A cysteine, the only one in the target's sequence, lay near the end of a helix at the site studied here. Around it were a short loop and the face of a neighbouring helix, where valines sat among charged side chains. The target was an HTH gntR-type domain-containing protein from a Chloroflexota bacterium, and the starting design was a helical minibinder of 91 residues. All structures and outcomes described here were model predictions, with no experimental testing behind them.

Target sequence: MKMNKVDTEKAYHLLWERITSLELEPGEILDIAALADELGFSQTSIREALRLLIHDHLVEAPPRGLYVAGLKFSDLEKISTVRLNLETLAAQQAARHATKDDLVILQMLCEEIAQDTRELFTLDQRFHQAIAQAAHNNYLADTLQQLYGLSKRLWFLALPYLDFLPSAVKSHVNLVEAIRHQDETLSMEIMQKHIEEFYLKIKDVIQEKELVEKK

Starting binder: SDDDDEENAEIRAAAKEIQKLIVRLLMIGDPKDPEYKKIAKEIIKILKKYAHKSPKLKKVVKKLEKKFDNGDDIEVDEFFKGLRLLLSLAR

Predicted complex (target, then binder):
Amino acid sequence: MKMNKVDTEKAYHLLWERITSLELEPGEILDIAALADELGFSQTSIREALRLLIHDHLVEAPPRGLYVAGLKFSDLEKISTVRLNLETLAAQQAARHATKDDLVILQMLCEEIAQDTRELFTLDQRFHQAIAQAAHNNYLADTLQQLYGLSKRLWFLALPYLDFLPSAVKSHVNLVEAIRHQDETLSMEIMQKHIEEFYLKIKDVIQEKELVEKK
Amino acid sequence: SDDDDEENAEIRAAAKEIQKLIVRLLMIGDPKDPEYKKIAKEIIKILKKYAHKSPKLKKVVKKLEKKFDNGDDIEVDEFFKGLRLLLSLAR
């Protein structure tokens, strides 16, 4: 059966966004025929897009059907550990390889305002993606994009309880200046601290909610 | 109303200008630097335009003015507090 690569790619990106934004919820049943009808793609294109999403760990295919992958709290630490090391490497490589145009984009992102926590998260996402692009290593950028998709759902779960605006802006500005000065070591240190602080905040929010409910 | 939409747009524009100024403060780093103090004065000036709209913002602006006039160091976090209060007026 022949695949239409353009339709498959479009279906993949649309489904990816719906899954990672929690519009399609963890554990939700994915009906190929219904999705094809709703989204205006062939069932073959939807099936192939879902196969790619299984490869990304965003969709599961147990014997009874296709489901949006579950959120496991235990995966938070595993994803964060890999992401920490790769984001730190991306910051180092950006300090070494960033172009003038990369620095303009990074500076612009530091100057954007966020009126709420959702906008702040989106801005943080754009900033980290811009760092990965400034590293000029497609294998690194592609891997980070996959990890970002997995972690985005956990962030959205914690999002109503987060307040990190001043620390995020400080970290972003300091990182851009380290990259501008080609200081690889400082860039790594700033990124490492930034990721660790964010992970601890998400972990604390999830744990505190459970502790508050028991009290 | 159209007047509320224009007012919100002006507040958001002022907030964006303050954000750019805060980024410059972070790049300078030292609150004792004359350029830092010049930028700090500009941020306070912008915040003051909107102080009448919020008792909380008015209080922050008065604290910032007192510290500036006394020659006390003003840390970037104090400006972020003003910015957050300004942004809340646009909702």
């Amino acid at each position: 059966m022949k695949m239409n690569k353009v339709d498959t790619e479009k279906a993949y990106h649309l489904l990816w966004e719906r899954i990672t934004s929690l519009e399609l919820e963890p554990g939700e049943i994915l009906d190929i025929a219904a999705l094809a009808d709703e989204l205006g793609f062939s069932q073959t294109s939807i099936r192939e897009a879902l196969r790619l999403l299984i490869h990304d760990h965003l969709v599961e295919a147990p014997p009874r059907g296709l489901y949006v992958a579950g959120l496991k709290f235990s995966d938070l630490e595993k994803i964060s550990t890999v992401r920490l090391n790769l984001e730190t490497l991306a910051a180092q490589q950006a300090a070494r390889h960033a172009t003038k145009d990369d620095l303009v984009i990074l500076q612009m992102l530091c100057e954007e305002i966020a009126q709420d926590t959702r906008e702040l998260f989106t801005l943080d996402q754009r900033f980290h993606q811009a760092i990965a692009q400034a590293a000029h290593n497609n294998y690194l950028a592609d891997t980070l994009q996959q990890l970002y998709g997995l972690s985005k759902r956990l962030w959205f779960l914690a999002l109503p309880y987060l307040d990190f605006l001043p620390s995020a802006v400080k970290s972003h500005v300091n990182l851009v200046e380290a990259i501008r000065h080609q200081d690889e070591t400082l860039s790594m240190e700033i990124m490492q601290k930034h990721i660790e602080e964010f992970y601890l905040k998400i972990k604390d929010v999830i744990q505190e909610k459970e502790l508050v409910e028991k009290k | 109303s159209d007047d509320d939409d224009e007012e919100n747009a002006e507040i958001r524009a002022a907030a964006k200008e303050i954000q750019k100024l805060i980024v410059r403060l972070l790049m300078i780093g030292d609150p004792k630097d004359p350029e830092y103090k010049k930028i700090a004065k500009e941020i306070i000036k912008i915040l003051k335009k909107y102080a009448h709209k919020s008792p909380k913002l008015k209080k922050v602006v008065k604290k910032l003015e007192k510290k500036f006039d006394n020659g006390d160091d003003i840390e970037v976090d104090e400006f972020f507090k003003g910015l957050r209060l300004l942004l809340s007026l646009a909702r």

Helices 1 and 4 of the binder faced the site. Each mutant was built on the best design so far, the incumbent, and compared with it. All mutations were in the binder, and any residue numbered above 100 belongs to the target.

## Mutant 1

Q19H+M27T+F80W brought a large predicted loss. In helix 1, Q19 had hydrogen-bonded to the backbone of the target's C110 and lain against E111 and I113, while M27 rested on E177. In helix 4, F80 had covered P166, V169 and K170. The mutant had no reliable bound structure, so an altered hydrogen bond, a shorter side chain and a bulkier ring were all possible causes.

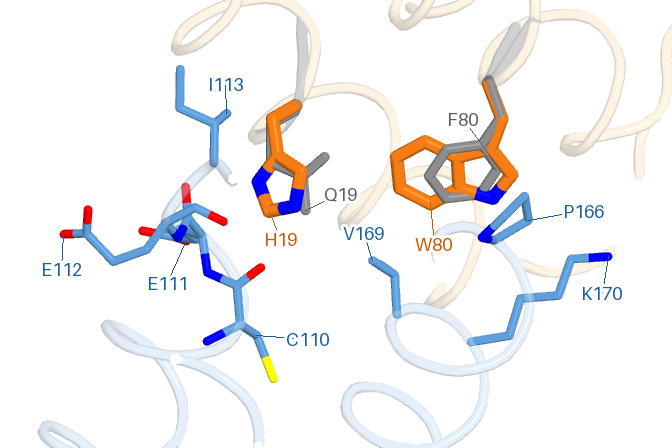
Q19H and F80W overlaid on the incumbent's pose, with old side chains in gray, new ones in orange and target residues, including C110, I113, P166 and V169, in blue. These views use one predicted model apiece and draw its polar contacts as dashes; the discussion ignores those that don't recur across predictions.

## Mutant 2

L26I ranked lower than the starting design. L26, in helix 1, had leaned on the target's K170 and V173, and with isoleucine the binder could not be placed with confidence. Isoleucine is equally hydrophobic but branches closer to the backbone, which may have disturbed the fit in this version of the binder.

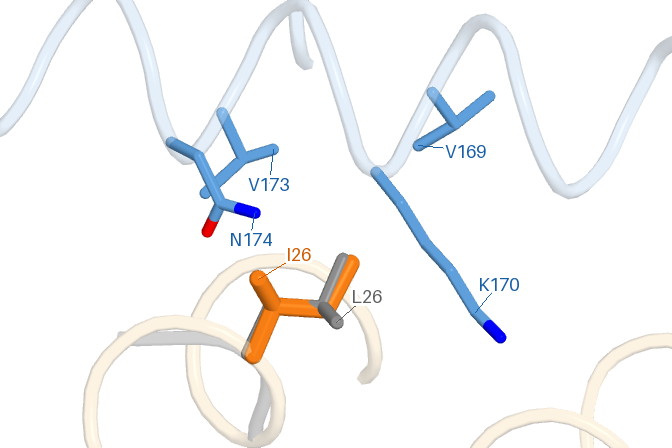
L26I overlaid on the incumbent's pose, near target residues V169, K170 and V173.

## Mutant 3

R12L+M27L+R84Q outperformed the starting design in silico and became the incumbent. In helix 1, L12 kept the arginine's contact with the target's Q115 and added I113, while L27 reached V173 as well as E177. In helix 4, R84 had had no lasting partner, but Q84 hydrogen-bonded to D163 and touched L165. Better coverage of hydrophobic side chains was a plausible explanation, though no single mutation could be credited.

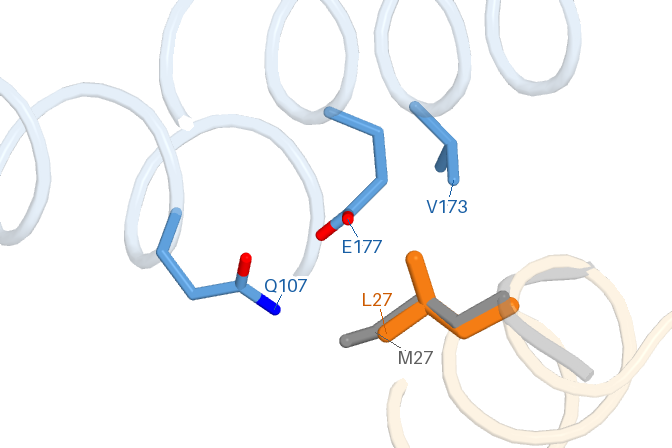
M27L beside target residues Q107, V173 and E177.

## Mutant 4

L26I+L27K was predicted to bind more tightly, and both mutations were carried forward. I26 met the same target residues as the leucine had: V169, K170 and V173. K27 gave up V173 but formed a salt bridge with E177 and a hydrogen bond to Q107, despite the like charge of R180 nearby. Elsewhere, the binder's V23 gained contact with E111 and Q84 lost its bond to D163.

Lysine suited this polar edge, since its hydrocarbon stem could lie along E177 while its amine paired with the acid. L26I had been a predicted loss in mutant 2, so its effect appeared to depend on the surrounding sequence.

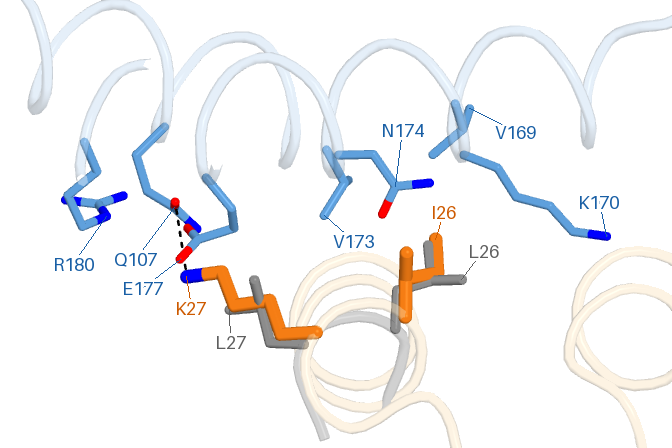
L26I and L27K with target residues Q107, V169, K170, V173, E177 and R180.

## Mutant 5

V23A+I26V+F80M ranked far below the incumbent. V23, in helix 1, had nestled against the target's C110, E111 and V173, with I26 and F80 covering the adjoining stretch from P166 to V173. Shortening two side chains and replacing a ring with a flexible chain probably thinned this packing, but no dependable complex emerged to confirm it.

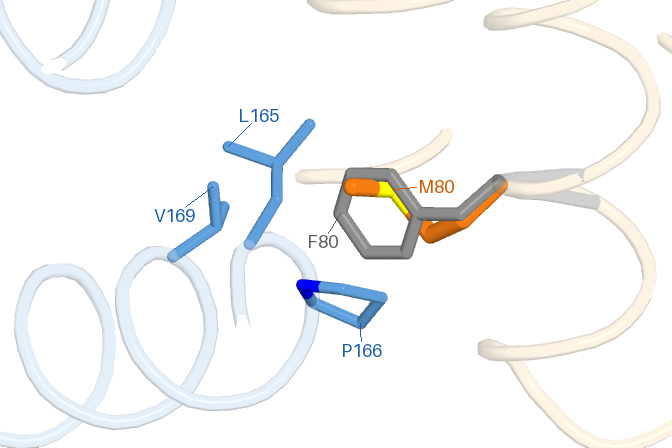
F80M overlaid on the incumbent's pose, next to target residues L165, P166 and V169.

## Mutant 6

Q19R alone caused a large predicted loss. The glutamine had fitted against the target's E111 and I113 while bonding to the C110 backbone, and the arginine mutant had no convincing pose. Arginine can also donate hydrogen bonds, and there were glutamates close by, so the result suggested that length and shape mattered more here than complementary charge.

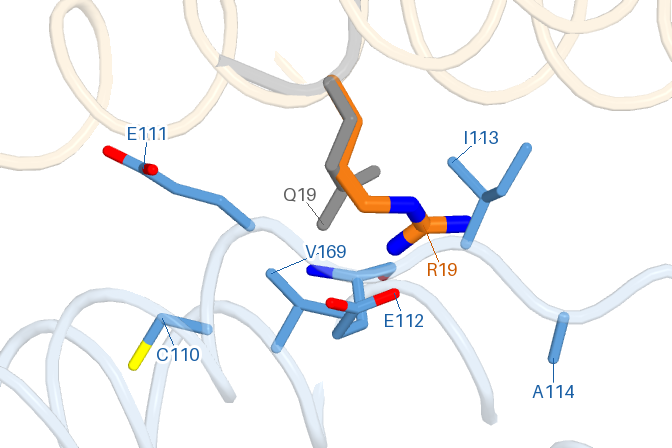
Q19R overlaid on the incumbent's pose, among target residues C110, E111, E112 and I113.

## Mutant 7

F80Y+Q84D+A90D underperformed badly in silico. F80 had sat on the target's P166 and V169, whereas Q84 only grazed L165 and A90, in the binder's terminal loop, only grazed Q115. The binding mode became uncertain. A hydroxyl and a carboxylate beside nonpolar surface could have been costly, since both prefer to stay in water.

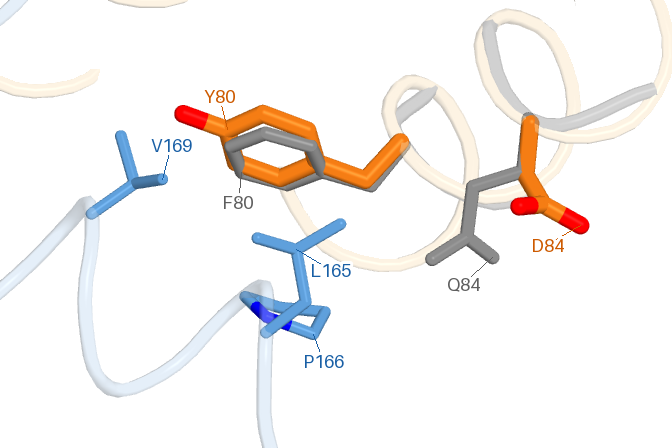
F80Y and Q84D overlaid on the incumbent's pose, facing target residues L165, P166 and V169.

## Mutant 8

I26V+K27M+Q84I was predicted to bind much more weakly, and its placement was unreliable. Methionine could not make K27's salt bridge to the target's E177, and valine offered V169, K170 and V173 less surface than I26 had. Q84 had had only a slight hold on L165 to lose. Methionine had given a bound pose in the starting design, so its presence alone seemed an incomplete explanation.

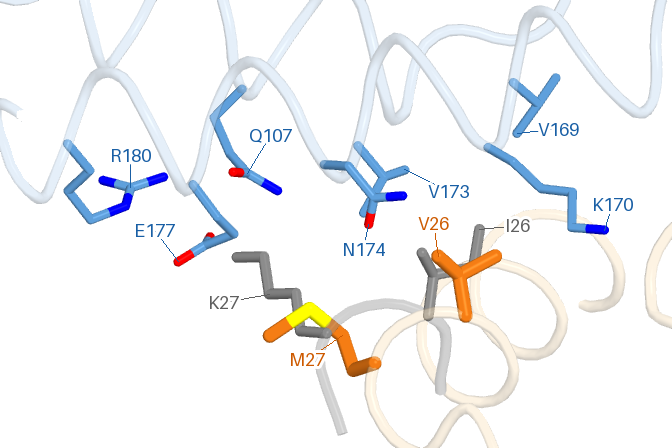
I26V and K27M near target residues Q107, V169, V173 and E177.

## Mutant 9

With A15K+V23A+K27R, the binder ranked far lower. A15, in helix 1, had just brushed the target's I113, and V23 had occupied the space by C110, E111 and V173. Arginine preserved the charge that K27 had offered E177, but was bulkier, with R180 close by. No trustworthy pose was found. V23A had also appeared in mutant 5, which made it a suspect without isolating it.

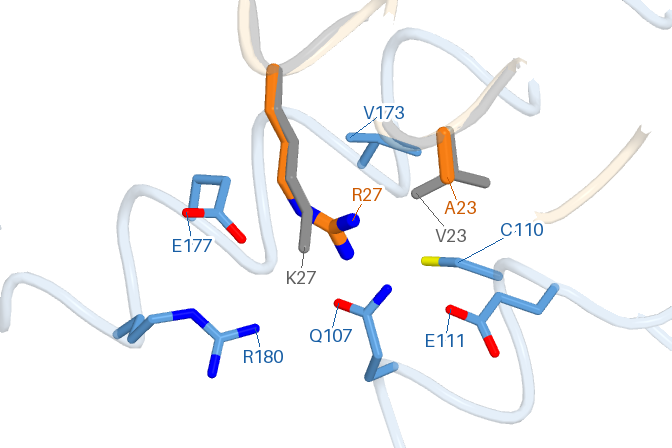
K27R and V23A overlaid on the incumbent's pose, with target residues C110, V173, E177 and R180.

## Mutant 10

A large predicted loss followed L12Y+Q19Y+D77E. L12 had rested on the target's Q115, Q19 had bonded to the C110 backbone, and D77, in helix 4, had formed a salt bridge with K170. Glutamate kept that charge on a longer arm, while the tyrosines added considerable bulk. Crowding at position 19 would have fitted the histidine and arginine results, though the complex was too uncertain to show it.

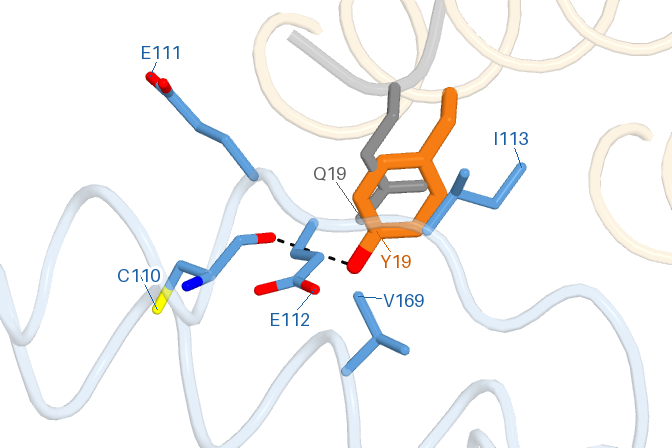
Q19Y beside target residues C110, E111 and I113.

## Mutant 11

A15M+V23Q+R91T fell far behind the incumbent in silico, with no credible docking. Methionine enlarged a position that had scarcely met the target's I113. Glutamine put a polar group where V23 had packed against C110 and V173. Threonine replaced the terminal R91, which had hydrogen-bonded to the backbone of Q115. Any of these could have contributed.

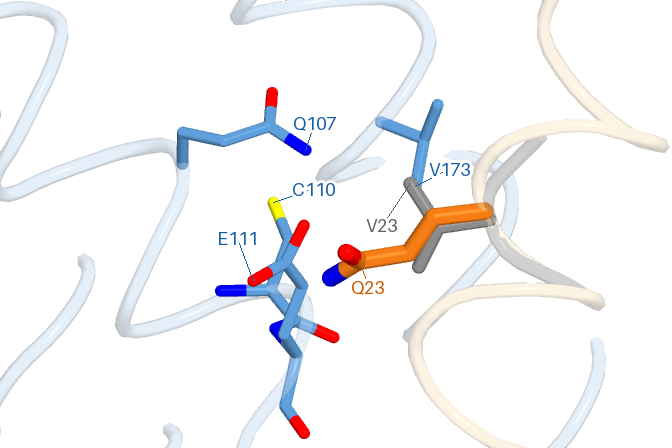
V23Q overlaid on the incumbent's pose, near target residues C110, E111 and V173.

## Mutant 12

F80L was predicted to bind more weakly. Leucine still touched the target's P166 and V169, so the identity of its partners did not explain the loss. The broad, flat ring of phenylalanine probably covered them better, as aromatic rings often stack well on proline.

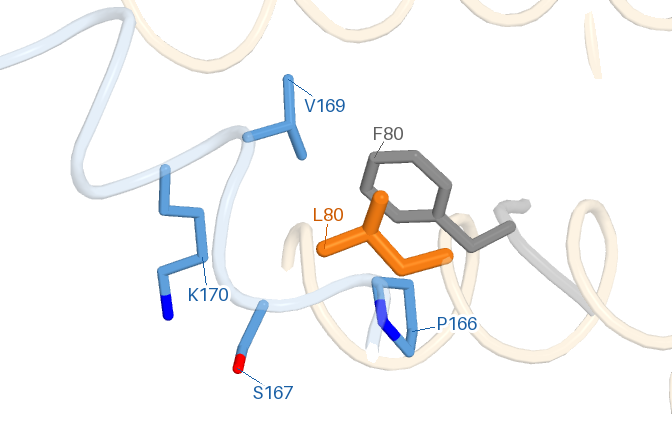
F80L against target residues P166 and V169.

## Mutant 13

L12Q+V23K+I26V ranked much lower and yielded no well-defined complex. The mutations made the residue on the target's Q115 polar, placed a charge where V23 had met C110 and V173, and trimmed I26. Lysine might have reached E111, but the hydrophobic surface it would have had to cover seemed a poor setting for it.

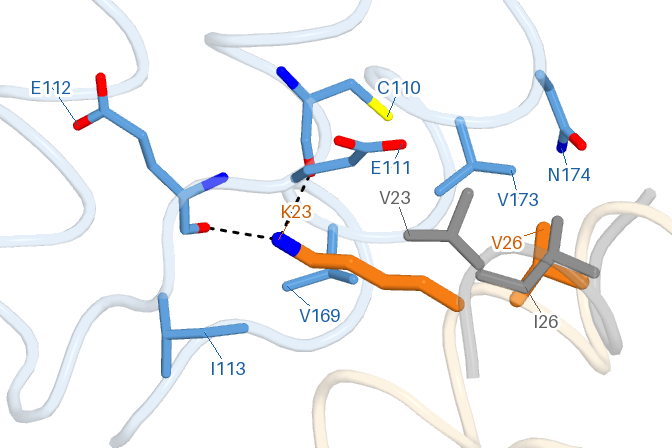
V23K and I26V with target residues C110, E111, V169 and V173.

## Mutant 14

L83Q gave a predicted gain and became the incumbent. L83, in helix 4, had made no persistent contact with the target, and glutamine only skimmed I113. So faint a contact did not account for the improvement, which may have come from a change within the binder itself.

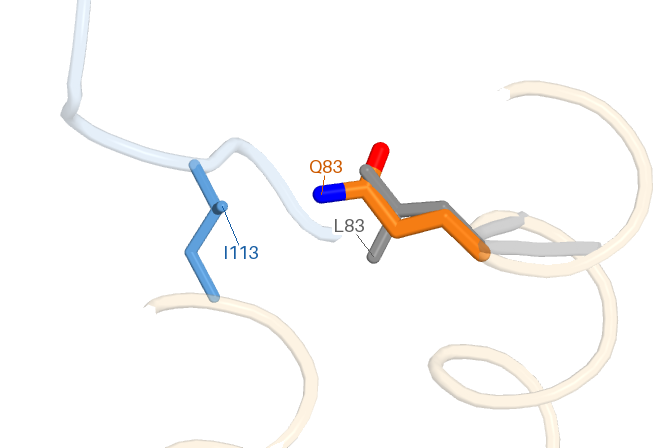
L83Q near the target's I113.

## Mutant 15

N8K+K27L+L87I ranked about level with the incumbent and was not adopted. Position 8, in helix 1, stayed clear of the target. L27 exchanged the lysine's polar bonds to Q107 and E177 for packing on V173 and E177. In helix 4, I87 settled on I113 and Q115, which L87 had touched only lightly. The salt bridge at position 27 thus appeared dispensable in this combination, perhaps because the added packing compensated.

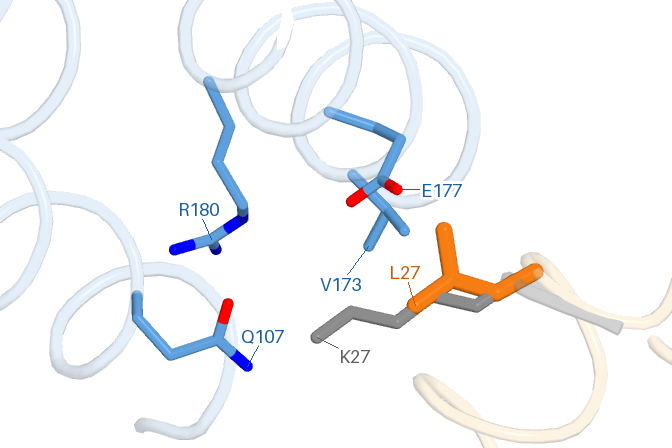
K27L with target residues Q107, V173, E177 and R180.

## Mutant 16

L12T+K16T+I26G was predicted to bind far more weakly, and its position on the target was unresolved. T12 offered a shorter side chain to Q115, and T16 could not keep the salt bridge from K16 to E112. Glycine removed the side chain that had lain on K170 and V173. Glycine and threonine are also poor helix formers, so helix 1 itself may have suffered.

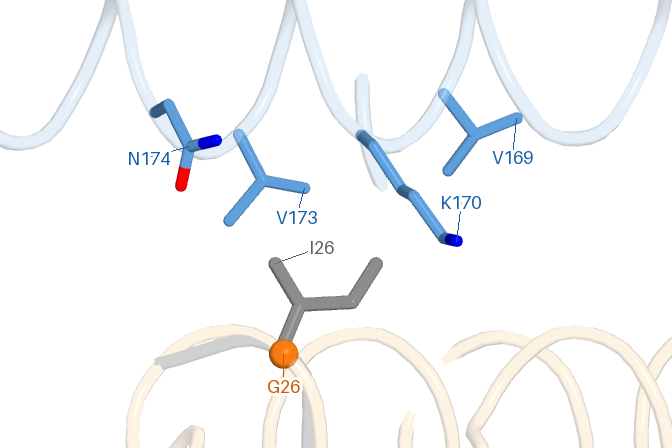
I26G overlaid on the incumbent's pose, opposite target residues V169, K170 and V173.

## Mutant 17

D69N+F80V+L87R underperformed by a wide margin in silico. D69, in helix 3, had had no regular target partner. Valine took away the ring over P166 and V169, and arginine brought a long, charged side chain where L87 had skirted I113, A114 and Q115. There was no secure pose to inspect, although the loss was consistent with that seen for F80L.

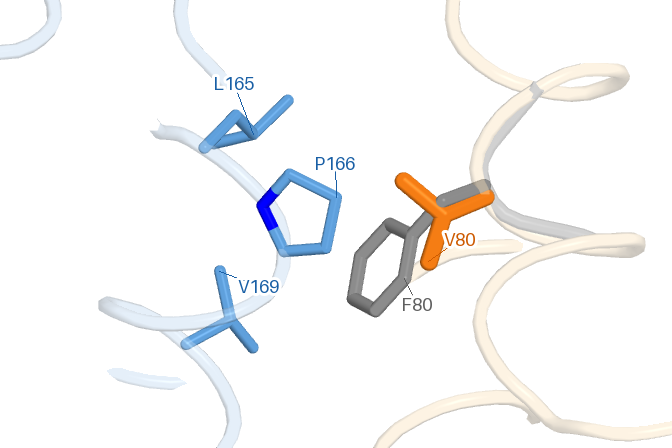
F80V overlaid on the incumbent's pose, by target residues L165, P166 and V169.

## What the target wanted

The best design was mutant 14, which carried R12L+L26I+M27K+L83Q+R84Q relative to the start. It ranked far higher than the starting design, and its interface was predicted with confidence.

Final binder: SDDDDEENAEILAAAKEIQKLIVRLIKIGDPKDPEYKKIAKEIIKILKKYAHKSPKLKKVVKKLEKKFDNGDDIEVDEFFKGQQLLLSLAR

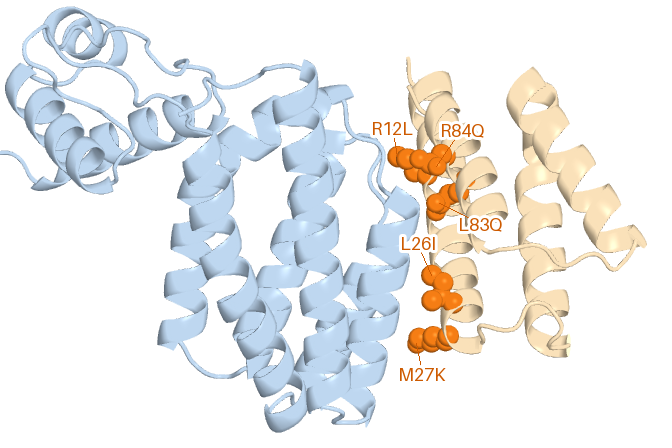
The final complex, with the target in pale blue, the binder in pale orange and side chains that differ from the start as orange spheres.

The predictions favored a hydrophobic centre on the binder: V23 against the target's C110 and V173, isoleucine or, depending on context, leucine at 26 against K170 and V173, and F80 over P166 and V169. Beside it they favored glutamine at 19, bonded to the C110 backbone. Single mutations supported Q19 and F80 directly, whereas the case for V23 came only from combinations.

At the rim, the favored design paired the binder's K16 with E112, D77 with K170 and K27 with E177, although leucine also served at 27. It had leucine at 12, on Q115, and glutamines at 83 and 84, which lay near I113 and L165 respectively.

The predictions argued against arginine or rings at 19, smaller or polar residues at 23, valine or glycine at 26, and any tested replacement of F80. Apart from Q19R and F80L, those warnings rested on mutants with several changes at once.